# Reshaping a Nanobody Interface with GSP18

The target is general stress protein GSP18, from Bacilli: MTIDKGIDDVQASDFDALFIPGGFSPDQLRADDRFVNFVDYFIENDKPLLAICHGPQLLIQTNKLKGRTVTGFTSIRPDLKNAGATVKDEEVVVDRNIVTSRTPDDLPAFDRESLKLLQS

The starting binder is a nanobody: EVQLVESGGGQVETGGSLRLSCQASGSLYGYLLLAWFRQRPGKEREFVATIEIIDGDLTYGSSVKGRFTISRDNAKSTVYLQMNSLKPEDTAVYYCYAMTFISFSWGQGTQVTVSS

Modelled complex:
């Protein structure tokens, strides 16, 4: 997988924010501690973490969703709830440093809220 | 920096076809997803189609499914939108969108006009 080669070449501290897309990749990536640790850096340091569709799935593996409010693609919402998150069916959900959305239809709302966060 | 250049817009009659192109800066393998959106006069931007680069997953808006096809040419760093069976309701400015690990960008848009 192309992402695997890229992760060894970068440090999370070099980035101000992280975007996590959907598809099948988050389910595969959450099994790889390198990606989970990369994402965990953003959660631990309250840096913008912007996930859409299946992307929020990767956050489950960090074990830091308790007390957070998120959304995601329909099929992963029960998983997010079981991980301890409050789950809303809204086009965009903002919880401090975490911005989540459900489907590509939500990208304009996702981008709007993501820009607000990145500008603050 | 992400740069997106759309082309292929124009005027076509109902039932006709057009193919839009979006040339992205750098290799497509540096992107997470590319998408097409459109904005009809007086309306908000709406989702048309997306391609996730890593796994090749495709998603379409319900109003265009079966009529529009998103595809890519990695060698040309280009994503296409093939639009068939066009209707007057498809008249809009079509925008290319791209997301990387750390940024997103919108193209300048290309006008598609479908006459009845």

Numbering is sequential along each chain, with no antibody scheme applied. All structures and binding outcomes here are computed, not measured.

The target site includes strand residue F19, the P21–G22–G23 loop, and helical residues F24, P104, L107, D111 and L115. The binder's CDR1 and CDR2 meet the loop, its framework meets P104 and L107, and its CDR3 spans F19 to D111.

## Step 1: Y31→I and I102→V

With Y31→I and I102→V in place, the binder is predicted to bind better. Its CDR1 position 31 has no steady contact before or after, and V102 in CDR3 still touches target F15. Binder E52 gains target G23 and binder M99 gains target P21, so the benefit may be indirect. This becomes the running best.

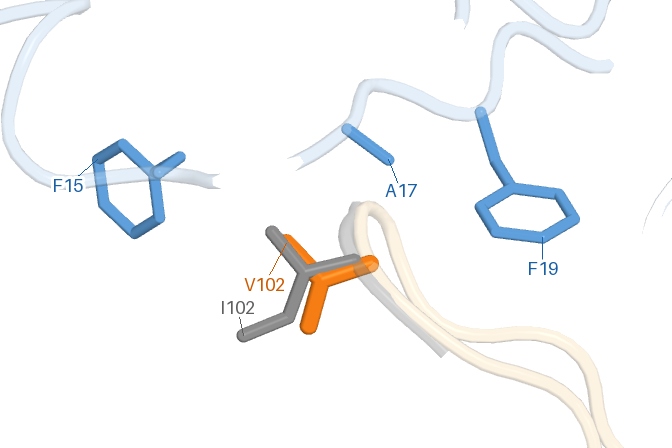
I102→V beside target F15, A17 and F19, with the old side chain gray, the new one orange and target residues blue. Dashes in these pictures mark polar contacts in a single prediction; the text counts only contacts that most of the models share.

## Step 2: G30→T and F104→L

Predicted affinity following G30→T and F104→L is far lower, and no reliable complex emerges. Binder G30 has no steady contact, but F104 in CDR3 lies against target F19, D111 and L115. Leucine may cover that surface poorly, although threonine could also restrict CDR1. Both are discarded.

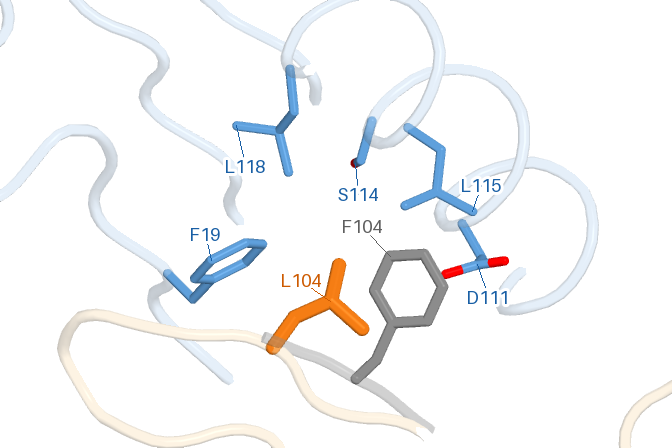
F104→L near target F19, D111 and L115.

## Step 3: S103→A and F104→L

The predicted effect of S103→A and F104→L is much weaker binding. The model cannot place the binder confidently. Binder S103 only grazes target F19, so suspicion falls on the lost F104 ring, common to both setbacks. The running best stands.

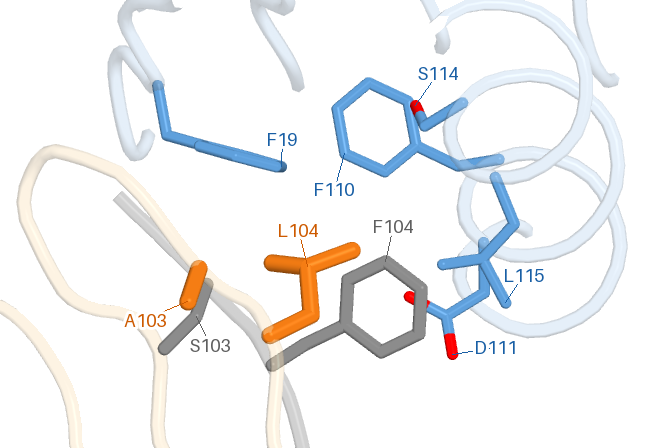
S103→A and F104→L near target F19, F110 and L115.

## Step 4: Y97→S and F104→I

The computed consequence of Y97→S and F104→I is greatly weakened binding, with no dependable pose. Binder Y97, in CDR3, rests on target L107 and D111 and hydrogen-bonds to the latter. Serine is probably too short for either role, and isoleucine removes a second aromatic ring. Neither is kept.

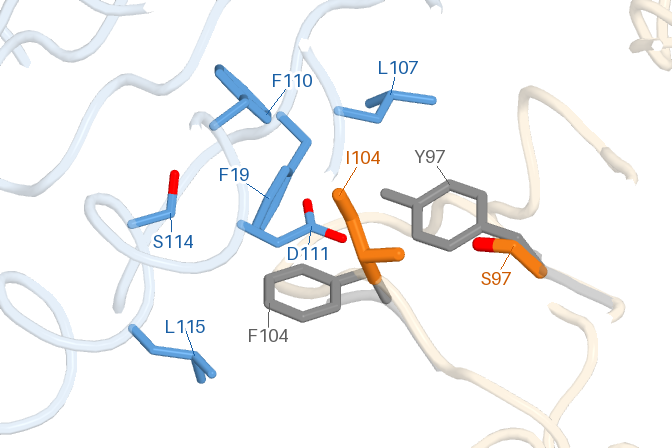
Y97→S and F104→I, laid onto the earlier design's pose, near target F19, L107 and D111.

## Step 5: L33→I and M99→P

In the model, L33→I and M99→P hurt binding severely and leave the pose uncertain. Binder L33 in CDR1 skims target L107, whereas M99 in CDR3 nestles against target F19, P21 and F110. Proline lacks methionine's reach and constrains the backbone, making it the likelier cause. The pair is dropped.

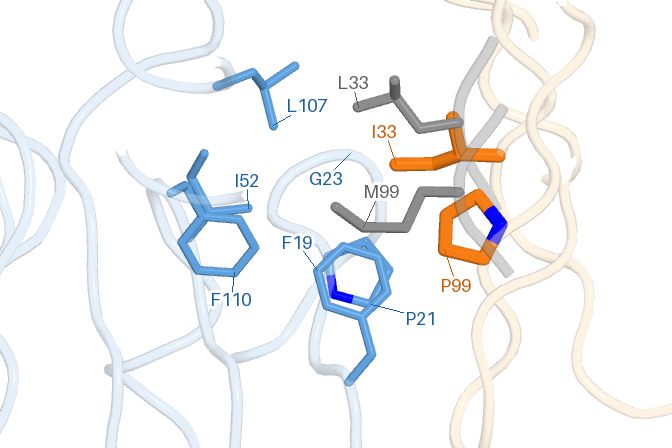
L33→I and M99→P near target F19, P21, L107 and F110.

## Step 6: Y97→D and S103→T

With Y97→D and S103→T, the binder is expected to bind far worse, and its placement is unresolved. Aspartate replaces the hydrogen-bond donor facing target D111 with a like charge and offers target L107 little nonpolar surface. That plausibly outweighs the change at peripheral binder position 103. Both are set aside.

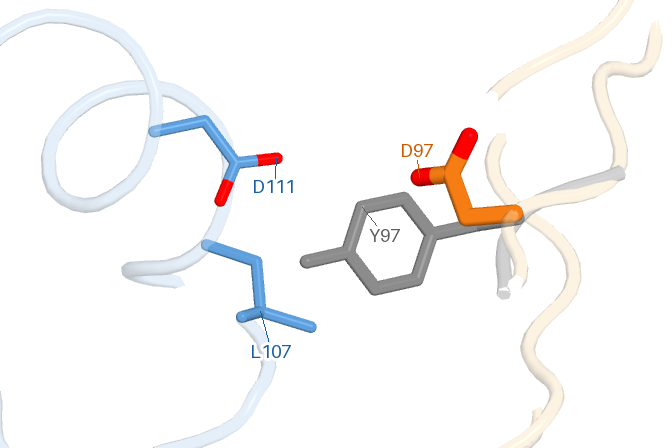
Y97→D, laid onto the earlier design's pose, beside target L107 and D111.

## Step 7: L33→D and E52→R

Modelled affinity after L33→D and E52→R falls steeply, without a credible pose. Binder E52, in CDR2, touches target G22 and G23 and hydrogen-bonds to the G23 backbone. Arginine reverses its charge, while aspartate brings a charge near hydrophobic target L107. Either could be responsible, and neither is kept.

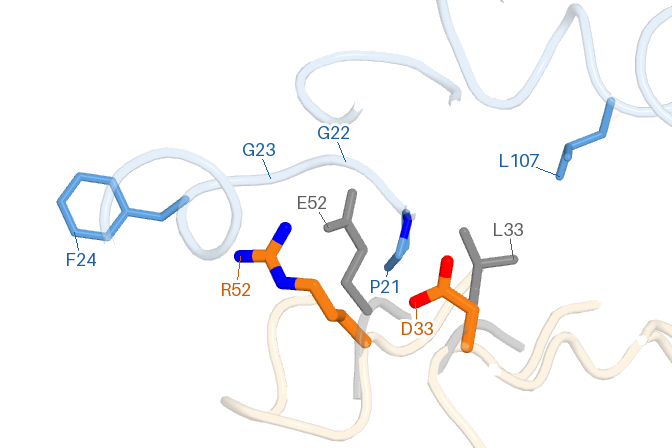
L33→D and E52→R near target G22, G23 and L107.

## Step 8: E52→Y and D57→E

The predicted effect of E52→Y and D57→E is stronger binding. Binder Y52 gives up the hydrogen bond but covers target P21, G22 and G23, where glycines leave backbone exposed for a flat ring. The longer E57, also in CDR2, reaches target F24, whereas D57 had no steady partner.

Nearby, binder L33 gains target P21, binder I54 shifts from target F24 to S25, and binder T50 loosens from target P104. The substitutions share the credit and enter the running best.

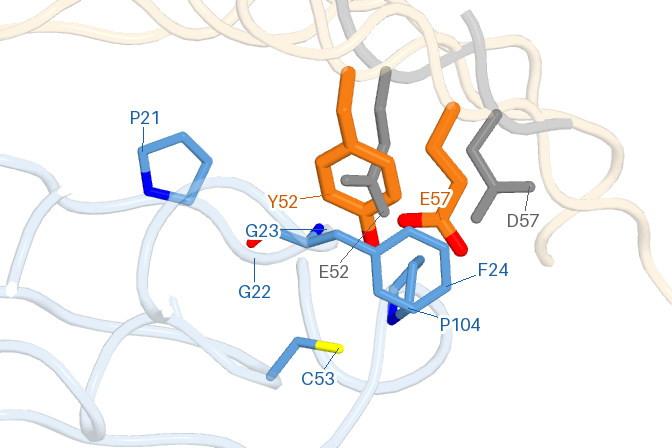
E52→Y and D57→E beside target P21, G22, G23 and F24.

## Step 9: Y52→Q and I54→T

The expected consequence of Y52→Q and I54→T is much weaker binding. Binder Q52 only brushes the target loop, and T54 loses isoleucine's packing on target I3 and S25. Binder D55 loses a hydrogen bond to the target S25 backbone. Smaller, polar side chains seem to loosen CDR2, and the running best stands.

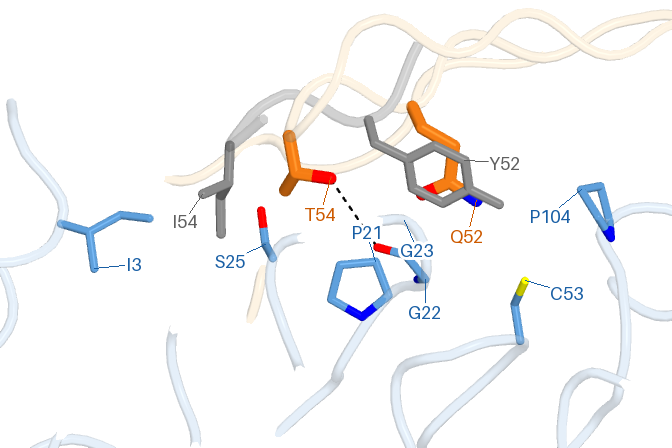
Y52→Q and I54→T near target I3, P21, G22, G23 and S25.

## Step 10: L32→Y and T50→R

L32→Y and T50→R are predicted to hurt binding badly, and no convincing complex forms. Binder L32 in CDR1 sits against target P21, while T50 in CDR2 lies just within reach of target P104. Both replacements are larger and may crowd the interface. They are discarded.

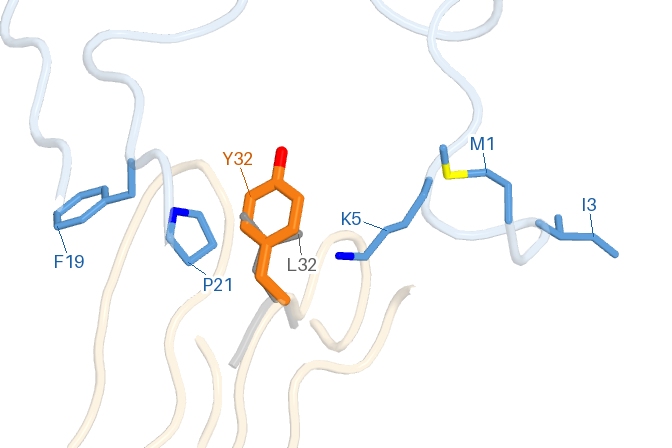
L32→Y near target I3, F19 and P21.

## Step 11: Y29→H and Y97→W

With Y29→H and Y97→W, the modelled binder binds far worse. Binder W97 preserves the packing on target L107 and the hydrogen bond to target D111. However, H29 in CDR1 loses target M1, and the binder's L33 contact with target P21 and hydrogen bond to target S25 disappear. These losses do not clearly explain so large a drop. Neither substitution is kept.

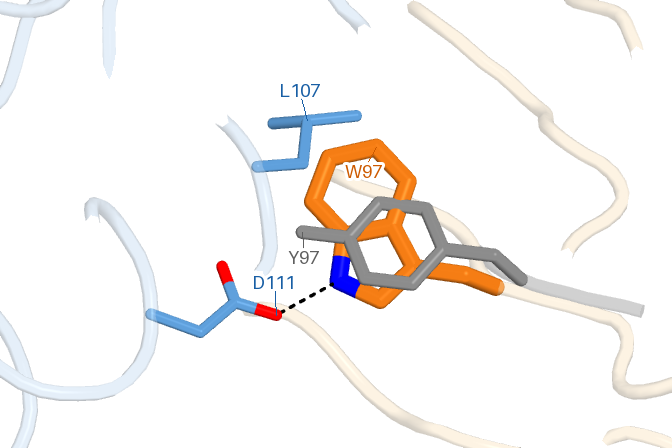
Y97→W beside target L107 and D111.

## Step 12: Y52→Q and F104→Y

Predicted affinity following Y52→Q and F104→Y is far lower, with no trustworthy pose. Glutamine again removes the ring over the target's glycine loop, and tyrosine adds a hydroxyl near hydrophobic target F19 and L115. Because Q52 also features in step 9, the cost of that hydroxyl is unclear. Both are dropped.

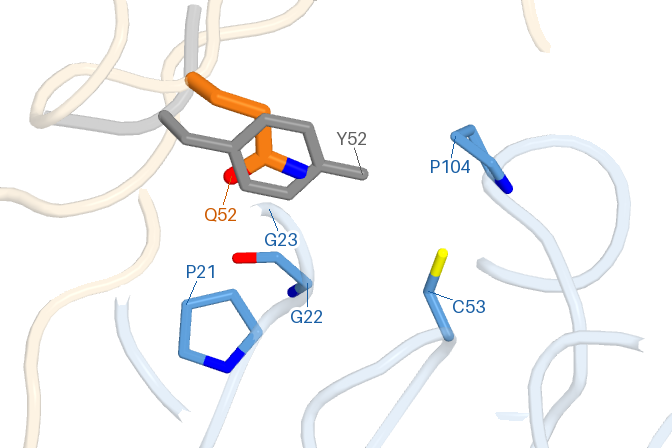
Y52→Q beside target P21, G22 and G23.

## Step 13: I53→Y and S103→D

The predicted effect of I53→Y and S103→D is weaker binding. Binder Y53 in CDR2 gains only a glancing contact with target M1, and D103, like serine, skims target F19. Binder L32 gains target F19 while L33 loses target P21. A charge beside the target's phenylalanine may be unfavorable, but the contacts are inconclusive. The running best stands.

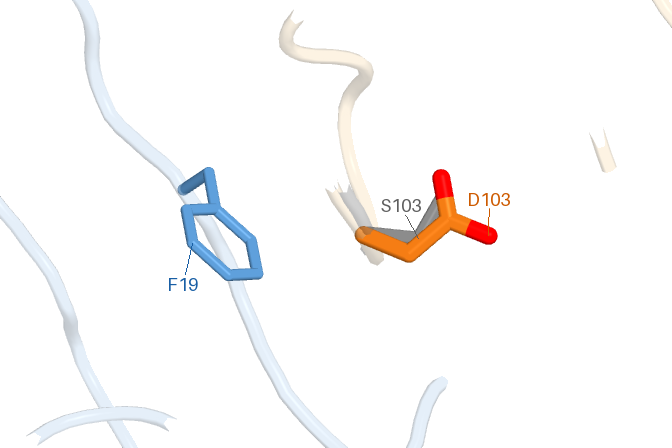
S103→D beside target F19.

## Step 14: G30→E and T50→D

The computed consequence of G30→E and T50→D is sharply weakened binding. Binder position 30 loses its faint contact with target M1, and position 50 still grazes target P104. Elsewhere, the binder gains a contact with target F15, but its I54 and D55 release target S25 and its F104 releases target L115. The new charges or lost glycine flexibility may shift the binder. Neither is kept.

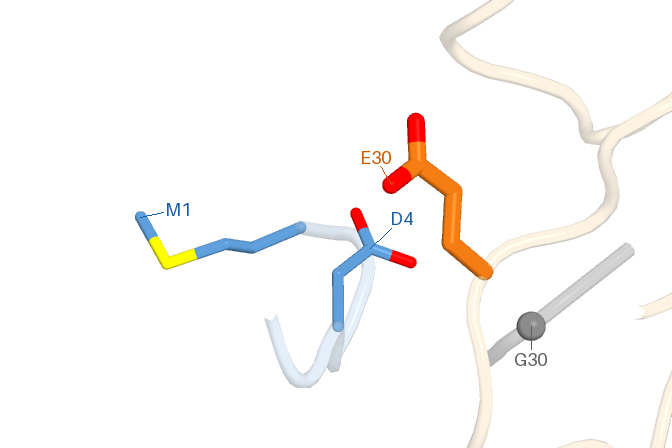
G30→E near target M1 and D4.

## Step 15: L33→M and V102→I

In the model, L33→M and V102→I help binding. Binder L33 packs only against target P21, whereas the longer, flexible methionine also reaches target P104 and L107. Restoring binder I102 firms up a contact with target F15 that has become marginal. Both plausibly fill hydrophobic space, and together they enter the running best.

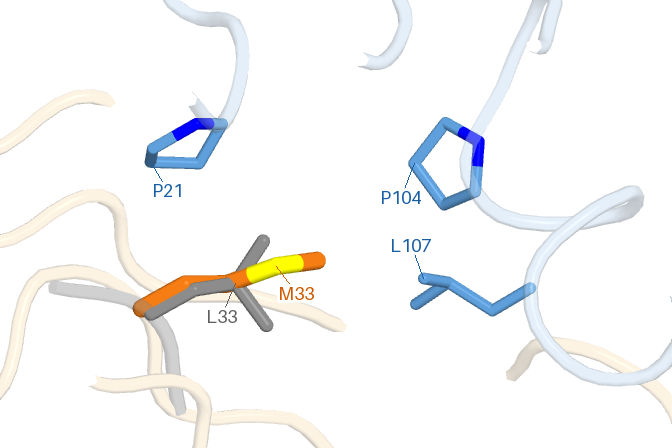
L33→M among target P21, P104 and L107.

## Step 16: L58→T and S103→G

With L58→T and S103→G, the binder is predicted to bind about the same. Its CDR2 position 58 has no steady partner in either form, and position 103 still only brushes target F19. Neither original side chain appears to contribute much. The running best is retained.

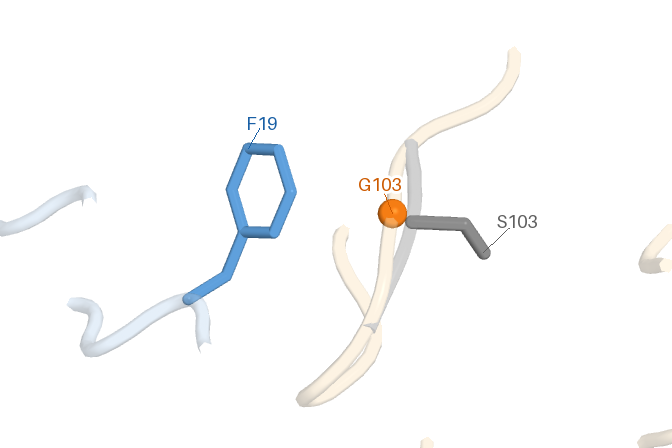
S103→G beside target F19.

## Step 17: Y52→I and F101→I

Modelled affinity after Y52→I and F101→I is lower. Binder I52 keeps only G22 of the target loop. In CDR3, I101 retains target F15 and the backbone hydrogen bond with target F19 but loses target L18. Binder M33 also releases target P104 and L107. Isoleucine apparently cannot match the rings' coverage, and both are discarded.

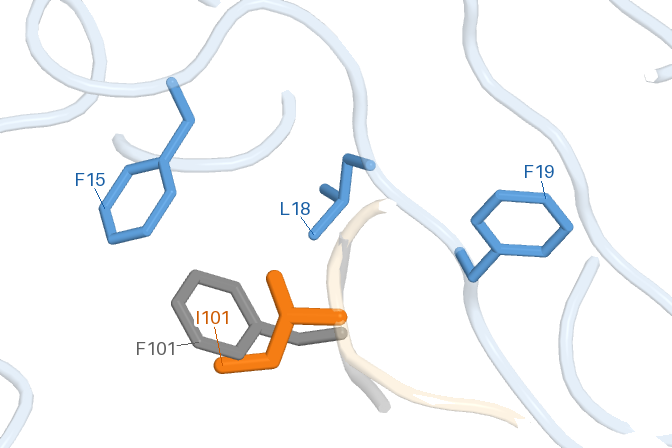
F101→I beside target F15, L18 and F19.

## Step 18: I53→T and D55→N

The expected effect of I53→T and D55→N is neither stronger nor weaker binding. Binder position 53 loses a faint contact with target M1, and N55 lacks aspartate's hydrogen bonds to the target F24 and S25 backbone. Binder E57 gains target G23, while contacts with target P104 and P108 thin out. The hydrogen bonds may be worth little here. The running best is unchanged.

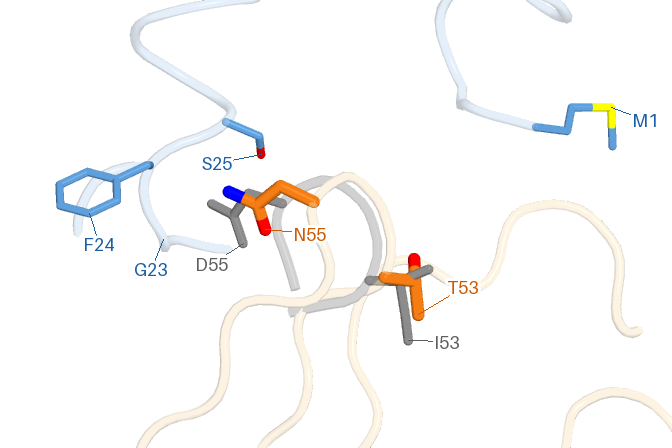
I53→T and D55→N near target M1, F24 and S25.

## What the target wants

The best design overall comes from step 15 and carries Y31→I, L33→M, E52→Y and D57→E. It has a confidently modelled interface and is predicted to bind far better than the start.

Its sequence is: EVQLVESGGGQVETGGSLRLSCQASGSLYGILMLAWFRQRPGKEREFVATIYIIDGELTYGSSVKGRFTISRDNAKSTVYLQMNSLKPEDTAVYYCYAMTFISFSWGQGTQVTVSS

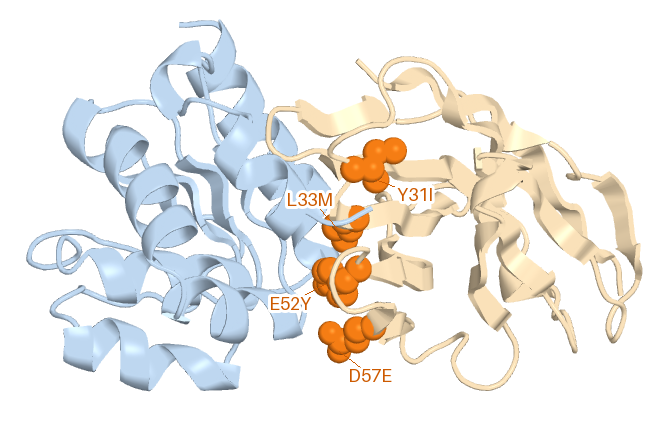
The final complex, with the target pale blue, the binder pale orange and side chains that differ from the start as orange spheres.

Because substitutions come in pairs, individual preferences are inferences. The predictions favor broad hydrophobic coverage around target F19, supplied by binder M99, F101 and F104, with I102 against target F15. They favor tyrosine at binder position 97, meeting target L107 and hydrogen-bonding to target D111. Binder framework residues F37, F47 and W106 support this region but are never varied.

Over the target's P21–G23 loop, the predictions favor a flat aromatic at binder position 52, flanked by hydrophobic L32 and I54, with E57 reaching target F24. A long, flexible nonpolar side chain at binder position 33 bridges target P21, P104 and L107. Binder positions 53, 55, 58 and 103 tolerate some small, neutral replacements.

The predictions disfavor replacing binder F104 or Y97, removing the rings at positions 52 and 101, placing proline at 99, replacing G30, and introducing charge at 33 or 50.